Target, the Fe-S cluster assembly iron-binding protein IscA from Hamadaea (possibly one domain of it): MLAVTERAADAIRALTDAPQIPDGSGLRISSGEGAGTLQLSLVAAPADGDQILSSGDALLFLDSDATLLLDEKMIDATMTDGGEIQFVLADQELDR

Starting binder, a 112-residue nanobody: EVQLVESGGGLVQAGGSLRLSCVASGITIEDDQMAWYRQPPGNERDWVATITEKIRLFADSVKGRFTVSRDNAKNTLYLQMNSLEPEDTATYYCWDDDYGIWGQGTLVTVSS

In silico complex, binder last:
């Protein structure tokens, strides 16, 4: 199962806390056009069959392909010197 | 016709910086999901970074060193690579997921 760090959850909340974004919106991760690629989008609700992950008020939605590809992965986030939020995808490995 | 053309590759010393460009023609890349991949010599193509309208996602190996951006007026995707290491040596490819097309690649060589 995809692990979501506190920083990633905070970043997702920041993305979904814009004035024109509906409550209940989340980050959706789904299969992309290329084999083994993923698509990322902000959506107002999960699609049928999505795995729903929550960390506080942050919501993530994974389709069946993304659920498989992101098993044992972790999504984290950092902020650049320019204030841009960047997500990072790494192996959950270990540890803790 | 539709194509993506990368440029900006070259030889750079470790610790240096390069900015790669991917110019699209025949399509509009505004708000498309796009990505950078790289293929080290003799190895498989590895994912590096993805950009959407709102999101930038990076492989752990490049976090904090690479940034990705896009200039919609120039129909161009960029990869800014800082603090380059010899392990970053690869041919870098631009990918547009919305159209399912690859660029031809630009070679980056990082020397110690």
């Amino acid at each position: 199962m995809l692990a979501v760090t506190e920083r990633a959850a905070d970043a997702i909340r920041a993305l979904t806390d814009a004035p024109q974004i509906p409550d209940g919106s989340g980050l959706r991760i789904s299969s992309g056009e290329g084999a083994g690629t993923l698509q990322l989008s902000l959506v107002a609700a999960p699609a049928d069959g999505d795995q729903i992950l929550s960390s506080g008020d942050a919501l993530l939605f994974l389709d069946s392909d993304a659920t498989l590809l992101l098993d044992e992965k972790m999504i984290d986030a950092t902020m650049t010197d320019g204030g841009e939020i960047q997500f990072v995808l790494a192996d959950q490995e270990l540890d803790r | 016709e539709v194509q993506l053309v990368e440029s900006g590759g070259g030889l750079v010393q470790a610790g240096g910086s390069l900015r790669l460009s991917c110019v699209a023609s025949g399509i509009t890349i505004e708000d498309d999901q796009m990505a950078w991949y790289r293929q080290p010599p003799g190895n498989e193509r590895d994912w590096v970074a993805t950009i959407t309208e709102k999101i930038r996602l990076f492989a752990d190996s490049v976090k904090g060193r690479f940034t990705v951006s896009r200039d919609n007026a120039k129909n161009t995707l960029y990869l800014q690579m800082n603090s380059l290491e010899p392990e970053d040596t690869a041919t870098y490819y631009c990918w547009d997921d919305d159209y399912g097309i690859w660029g031809q690649g630009t070679l980056v060589t990082v020397s110690s």

The site comprised two stretches of target strand, Leu38 to Leu40 and Gly83 to Ala90, with helical Leu15 and the loop around Glu33. The binder's CDR2 lay along the longer stretch, Arg56 and Phe58 forming backbone hydrogen bonds with target Phe87 and Leu89. CDR3 met the loop, and binder Gln33 in CDR1 reached the shorter stretch. Numbering was sequential along each chain, without an antibody scheme.

Nothing was measured experimentally; all structures and binding effects were computational predictions. Each mutant was made from, and compared with, the incumbent, the best design up to that point.

For the mutant Ile55Val + Arg56Ser, predicted binding was greatly weakened relative to the incumbent. No reliable pose emerged. Ile55 had packed against target Leu15, Leu40 and Phe87, and Arg56 had made a salt bridge with target Glu84. Valine shortens the hydrophobic reach and serine has no charge, so either could have been responsible.

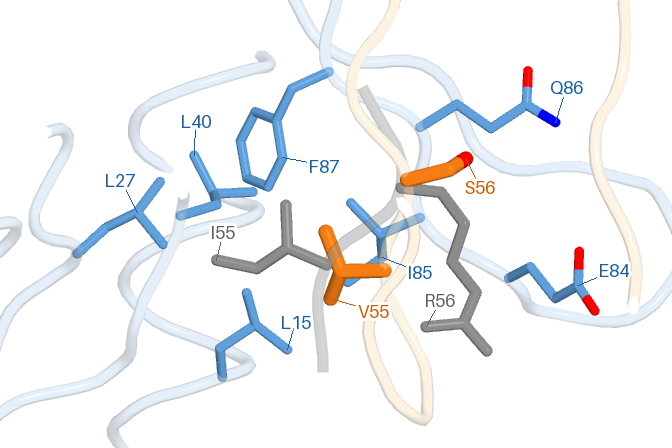
Ile55Val + Arg56Ser near target Leu15, Leu40, Glu84 and Phe87, with old side chains gray, new ones orange and target residues blue. The close-ups each come from a single predicted structure, whose polar contacts are dashed; the text counts only contacts that most of the models share.

The Arg56Ala + Asp97Glu mutant was predicted to bind less strongly. Its placement was uncertain. Asp97 in CDR3 had rested on target Gly32 and Glu33, hydrogen bonding to the latter's backbone. Glutamate's extra length may have disturbed that fit, while alanine could not form the salt bridge.

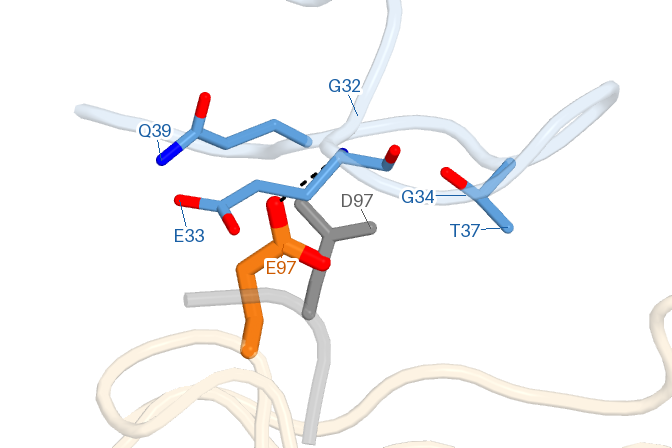
Asp97Glu near target Gly32, Glu33 and Gln39.

Introducing Arg56Lys + Asp97Phe sharply decreased predicted affinity. The complex could not be modelled with confidence. Lysine kept the charge but lacked arginine's broad guanidinium group, and phenylalanine put a bulky, nonpolar ring beside the target loop. Their effects could not be separated.

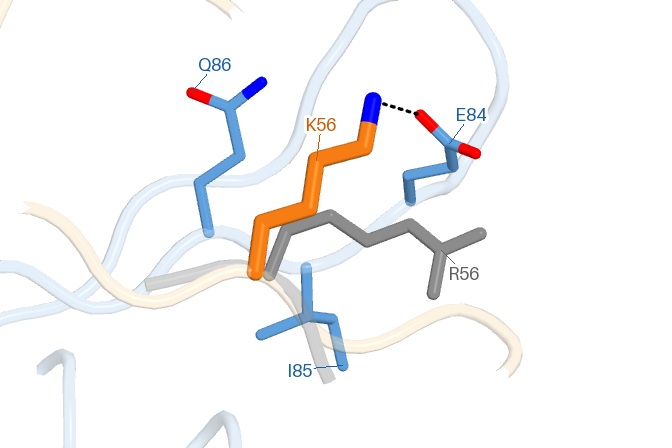
Arg56Lys near target Glu84, Ile85 and Gln86.

With Thr50Tyr + Arg56Val, computed binding fell far below the incumbent's. There was no dependable pose. Thr50 in CDR2 had only grazed target Leu40, and tyrosine may have been too large there; valine also removed the charge facing target Glu84.

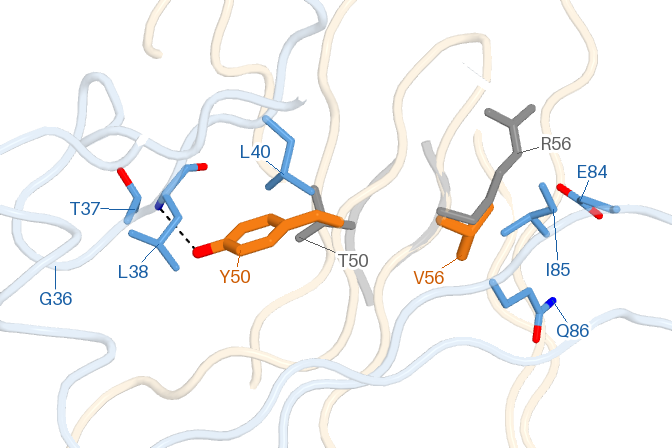
Thr50Tyr + Arg56Val near target Leu38, Leu40 and Glu84.

The Ile55Phe + Arg56Met mutant was expected to bind much less strongly. Its position was unresolved. Methionine retained much of arginine's length without its charge, and phenylalanine may have crowded the hydrophobic patch that Ile55 had occupied.

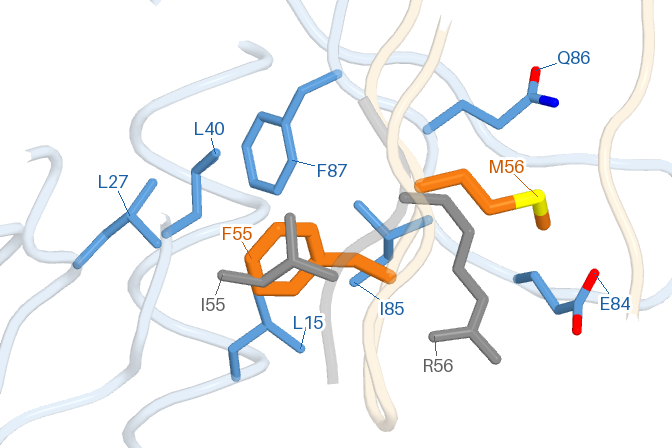
Ile55Phe + Arg56Met near target Leu15, Leu40, Glu84 and Phe87.

Introducing Glu53Gly + Leu57Met + Asp97Asn increased predicted affinity, and this mutant became the incumbent. Met57 kept leucine's contacts with target Leu40 and Phe87 and reached Leu89 in place of Val88, plausibly helped by its flexibility. Asn97 retained the bond to the target Glu33 backbone and added one to Gln39; losing a negative charge beside a glutamate may also have helped. Position 53 had no persistent contact before or after. Binder Lys54 gained a backbone bond with target Ile85, while binder Gln33 lost its bond to target Leu38. No single replacement could be credited.

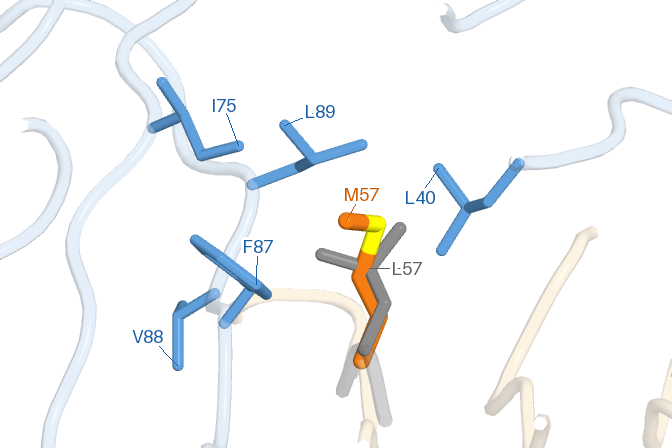
Leu57Met near target Leu40, Phe87, Val88 and Leu89.

For Met57Val + Trp95Thr, the prediction was a large weakening relative to the new incumbent. No convincing pose remained. Met57 had spanned target Leu40, Phe87 and Leu89, and Trp95 in CDR3 had covered target Glu33, Gly34 and Thr37. The smaller side chains probably left both surfaces poorly filled.

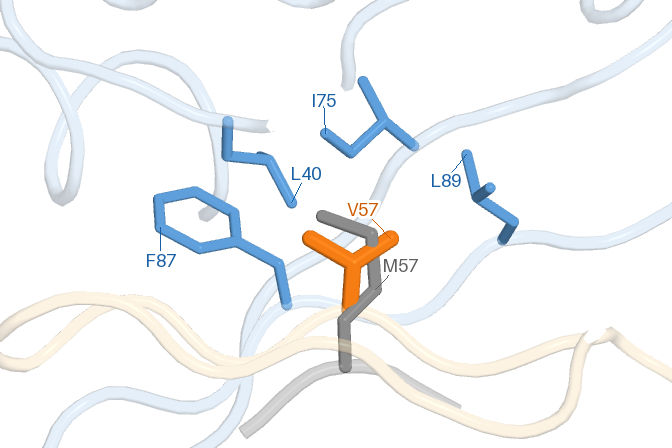
Met57Val near target Leu40, Phe87 and Leu89.

The Lys54Arg + Phe58Tyr mutant was predicted to bind more strongly and was carried forward. Both positions kept their backbone bonds, 54 with target Ile85 and 58 with target Phe87 and Leu89. Tyr58 also packed on target Gln86, as Phe58 had in the starting design but not in the incumbent. Its more polar ring may have suited that glutamine, although Arg54 could have contributed too.

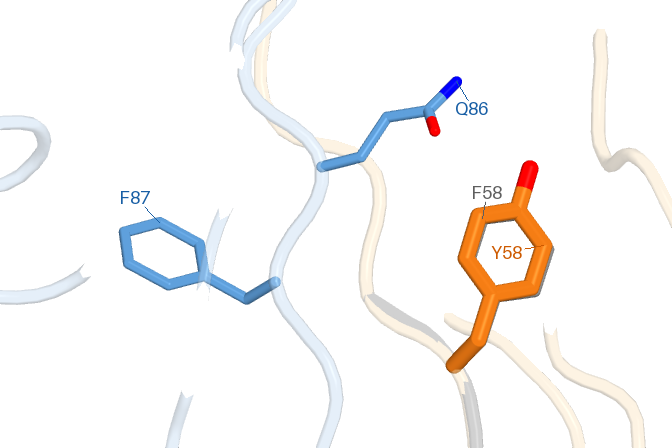
Phe58Tyr near target Gln86 and Phe87.

Introducing Gln33Leu + Arg54Asn + Ile55Pro greatly reduced computed affinity. The binder could not be placed reliably. Gln33 had packed on target Gln39 and Leu40 and hydrogen bonded to the Leu40 backbone, which a leucine side chain cannot do. Proline may have distorted CDR2 next to the backbone bond between position 54 and target Ile85, besides altering the packing on Leu15 and Phe87.

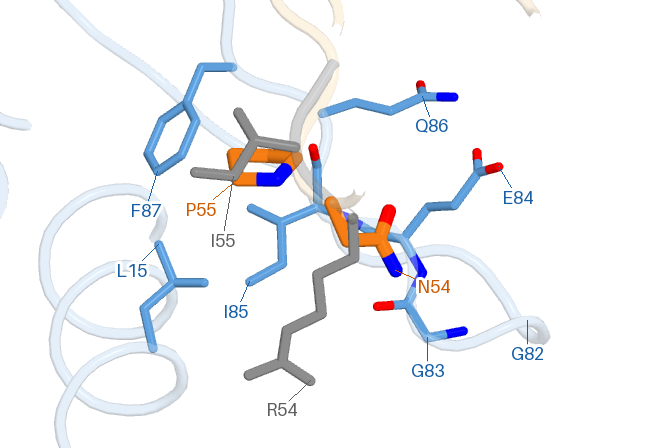
Arg54Asn + Ile55Pro, laid onto the earlier design's pose, near target Leu15, Ile85 and Phe87.

With Thr52Val + Tyr58Arg, predicted binding was weakened relative to the incumbent. Val52 packed on target Leu40 as threonine had. Arg58 kept the backbone bonds but lost the ring's contact with target Gln86, and binder Met57 lost a contact with target Ile75. Reduced packing was a plausible cause.

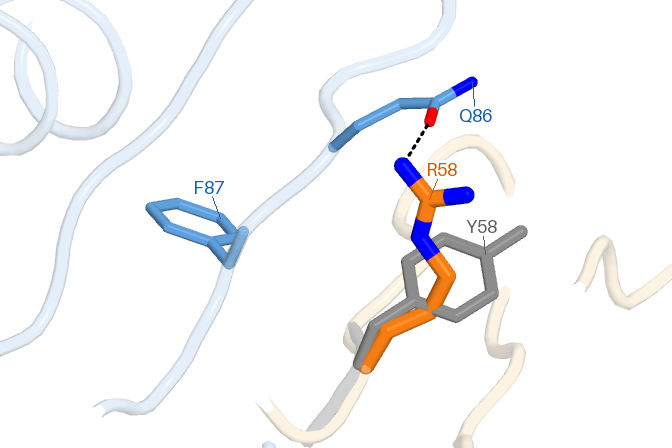
Tyr58Arg near target Gln86 and Phe87.

The Arg56Glu + Met57Tyr + Ala59Lys mutant was expected to bind far less strongly. No trustworthy pose was found. Glu56 would have faced target Glu84 with a like charge, and Tyr57 may have been too bulky for methionine's hydrophobic niche. Lys59 added a charge where alanine had brushed target Leu89.

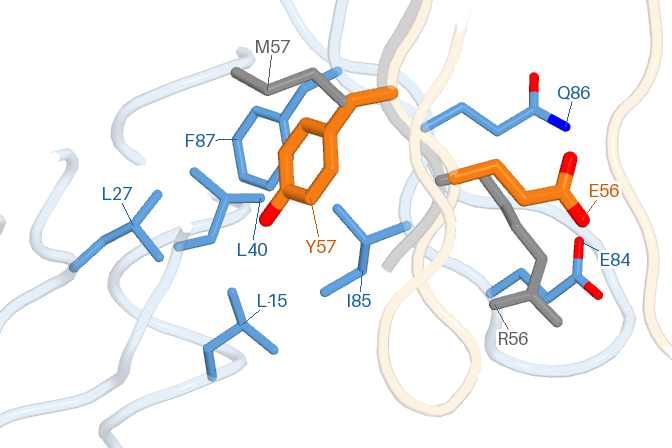
Arg56Glu + Met57Tyr, laid onto the earlier design's pose, near target Leu40, Glu84 and Phe87.

Introducing Arg54His + Tyr58Glu caused a large drop in predicted affinity. The docking was uncertain. Both positions had paired with the target strand through their backbones, which the new residues could in principle still do. Glutamate, however, removed the ring from target Gln86 and brought negative charge to an already acidic protein.

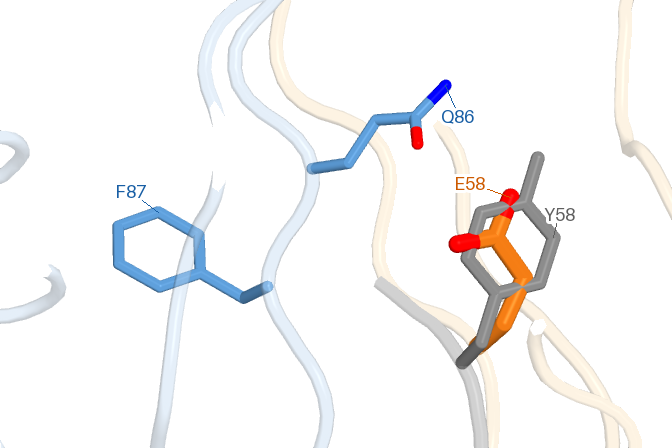
Tyr58Glu, laid onto the earlier design's pose, near target Gln86 and Phe87.

For Thr50Ile + Ala59Pro, predicted binding improved, making this the incumbent. Ile50 lightly touched target Leu38 and Leu40, where threonine had no lasting contact, and Pro59 grazed target Leu89 as alanine had. Binder framework Trp47 gained packing on target Leu38, while Met57 lost target Ile75. Added hydrophobic surface or a stiffer backbone may have helped, but these small contact changes did not clearly explain the gain.

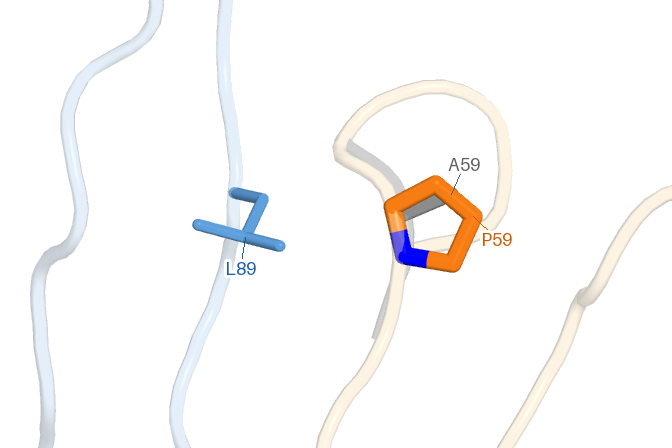
Ala59Pro near target Leu89.

The Gln33Ile + Trp95Leu mutant was predicted to bind much less strongly. Ile33 only skimmed target Leu40, without glutamine's hydrogen bond, and Leu95 made no sustained contact. Binder Thr52 also lost target Leu40, and Asn97 lost target Glu33. Arg54 gained a bond to the target Gly83 backbone, apparently too little to offset the loosening around CDR1 and CDR3.

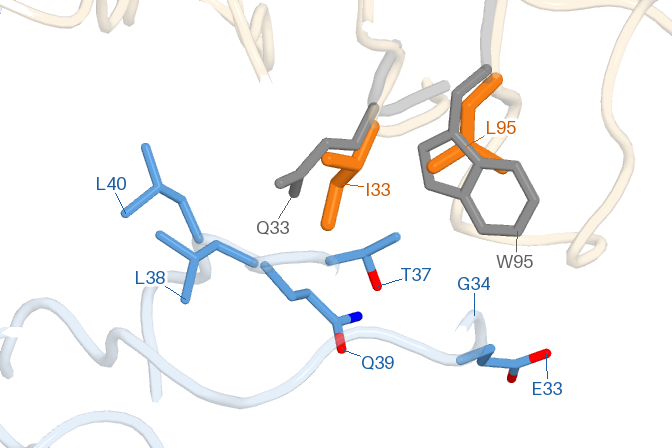
Gln33Ile + Trp95Leu near target Glu33, Gly34, Thr37, Gln39 and Leu40.

Introducing Thr52Ala + Arg54Leu + Arg56Ala markedly decreased modelled affinity. The backbone bonds to target Ile85 and Phe87 survived, Leu54 packed on target Glu84, and Tyr58 regained target Gln86. However, Ala52 no longer reached target Leu40, and Ala56 lacked the salt bridge and arginine's packing on target Glu84 and Gln86. Strand pairing alone seemed insufficient.

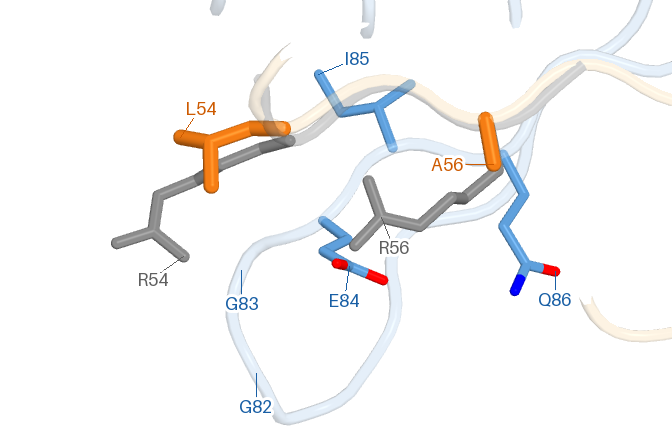
Arg54Leu + Arg56Ala near target Glu84, Ile85 and Gln86.

With Ile55Pro + Arg56Phe + Asn97Ser, predicted binding was much weaker than the incumbent's. No pose was well supported. Proline may have bent the paired strand, phenylalanine could not form the salt bridge, and serine was perhaps too short to link target Glu33 and Gln39.

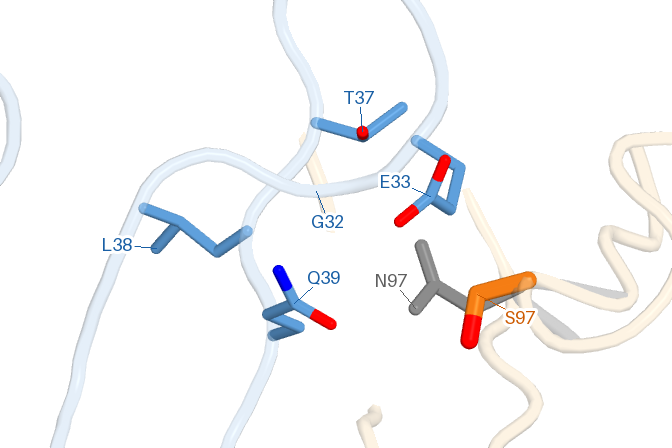
Asn97Ser, laid onto the earlier design's pose, near target Glu33 and Gln39.

The best design overall carried Thr50Ile + Glu53Gly + Lys54Arg + Leu57Met + Phe58Tyr + Ala59Pro + Asp97Asn. It was predicted to bind far better than the starting nanobody, with a confidently modelled interface.

Final sequence: EVQLVESGGGLVQAGGSLRLSCVASGITIEDDQMAWYRQPPGNERDWVAIITGRIRMYPDSVKGRFTVSRDNAKNTLYLQMNSLEPEDTATYYCWDNDYGIWGQGTLVTVSS

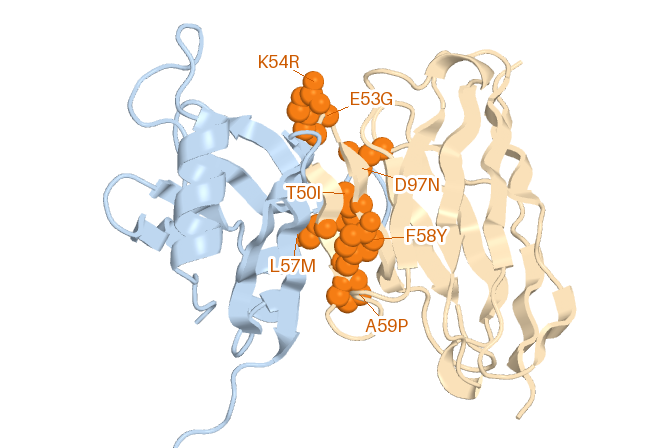
The whole final complex, target pale blue and binder pale orange, with side chains that differ from the start as orange spheres.

The predictions favored a binder that paired its backbone with target Ile85, Phe87 and Leu89, through positions 54, 56, 58 and 60. Along that strand they favored Arg56 opposite target Glu84, an aromatic residue at 58, and moderately sized hydrophobic side chains, Ile55 and Met57, against target Leu15, Leu40, Phe87 and Leu89. Every mutant lacking Arg56 was predicted to be weaker, although each also carried other replacements.

Around the shorter strand and loop, the favored arrangement was binder Gln33 hydrogen bonding to the target Leu40 backbone, Thr52 packing on that leucine, the broad ring of Trp95 over the loop, and neutral, polar Asn97 between target Glu33 and Gln39. Binder framework residues Tyr37, Trp47 and Trp102 added contacts around target Thr37 and Leu38.

With the caveat that no replacement was tested alone, the predictions argued against losing Arg56, placing proline or a bulky ring at 55, putting valine or tyrosine at 57 or a charge at 58, making position 33 aliphatic, and shrinking Trp95.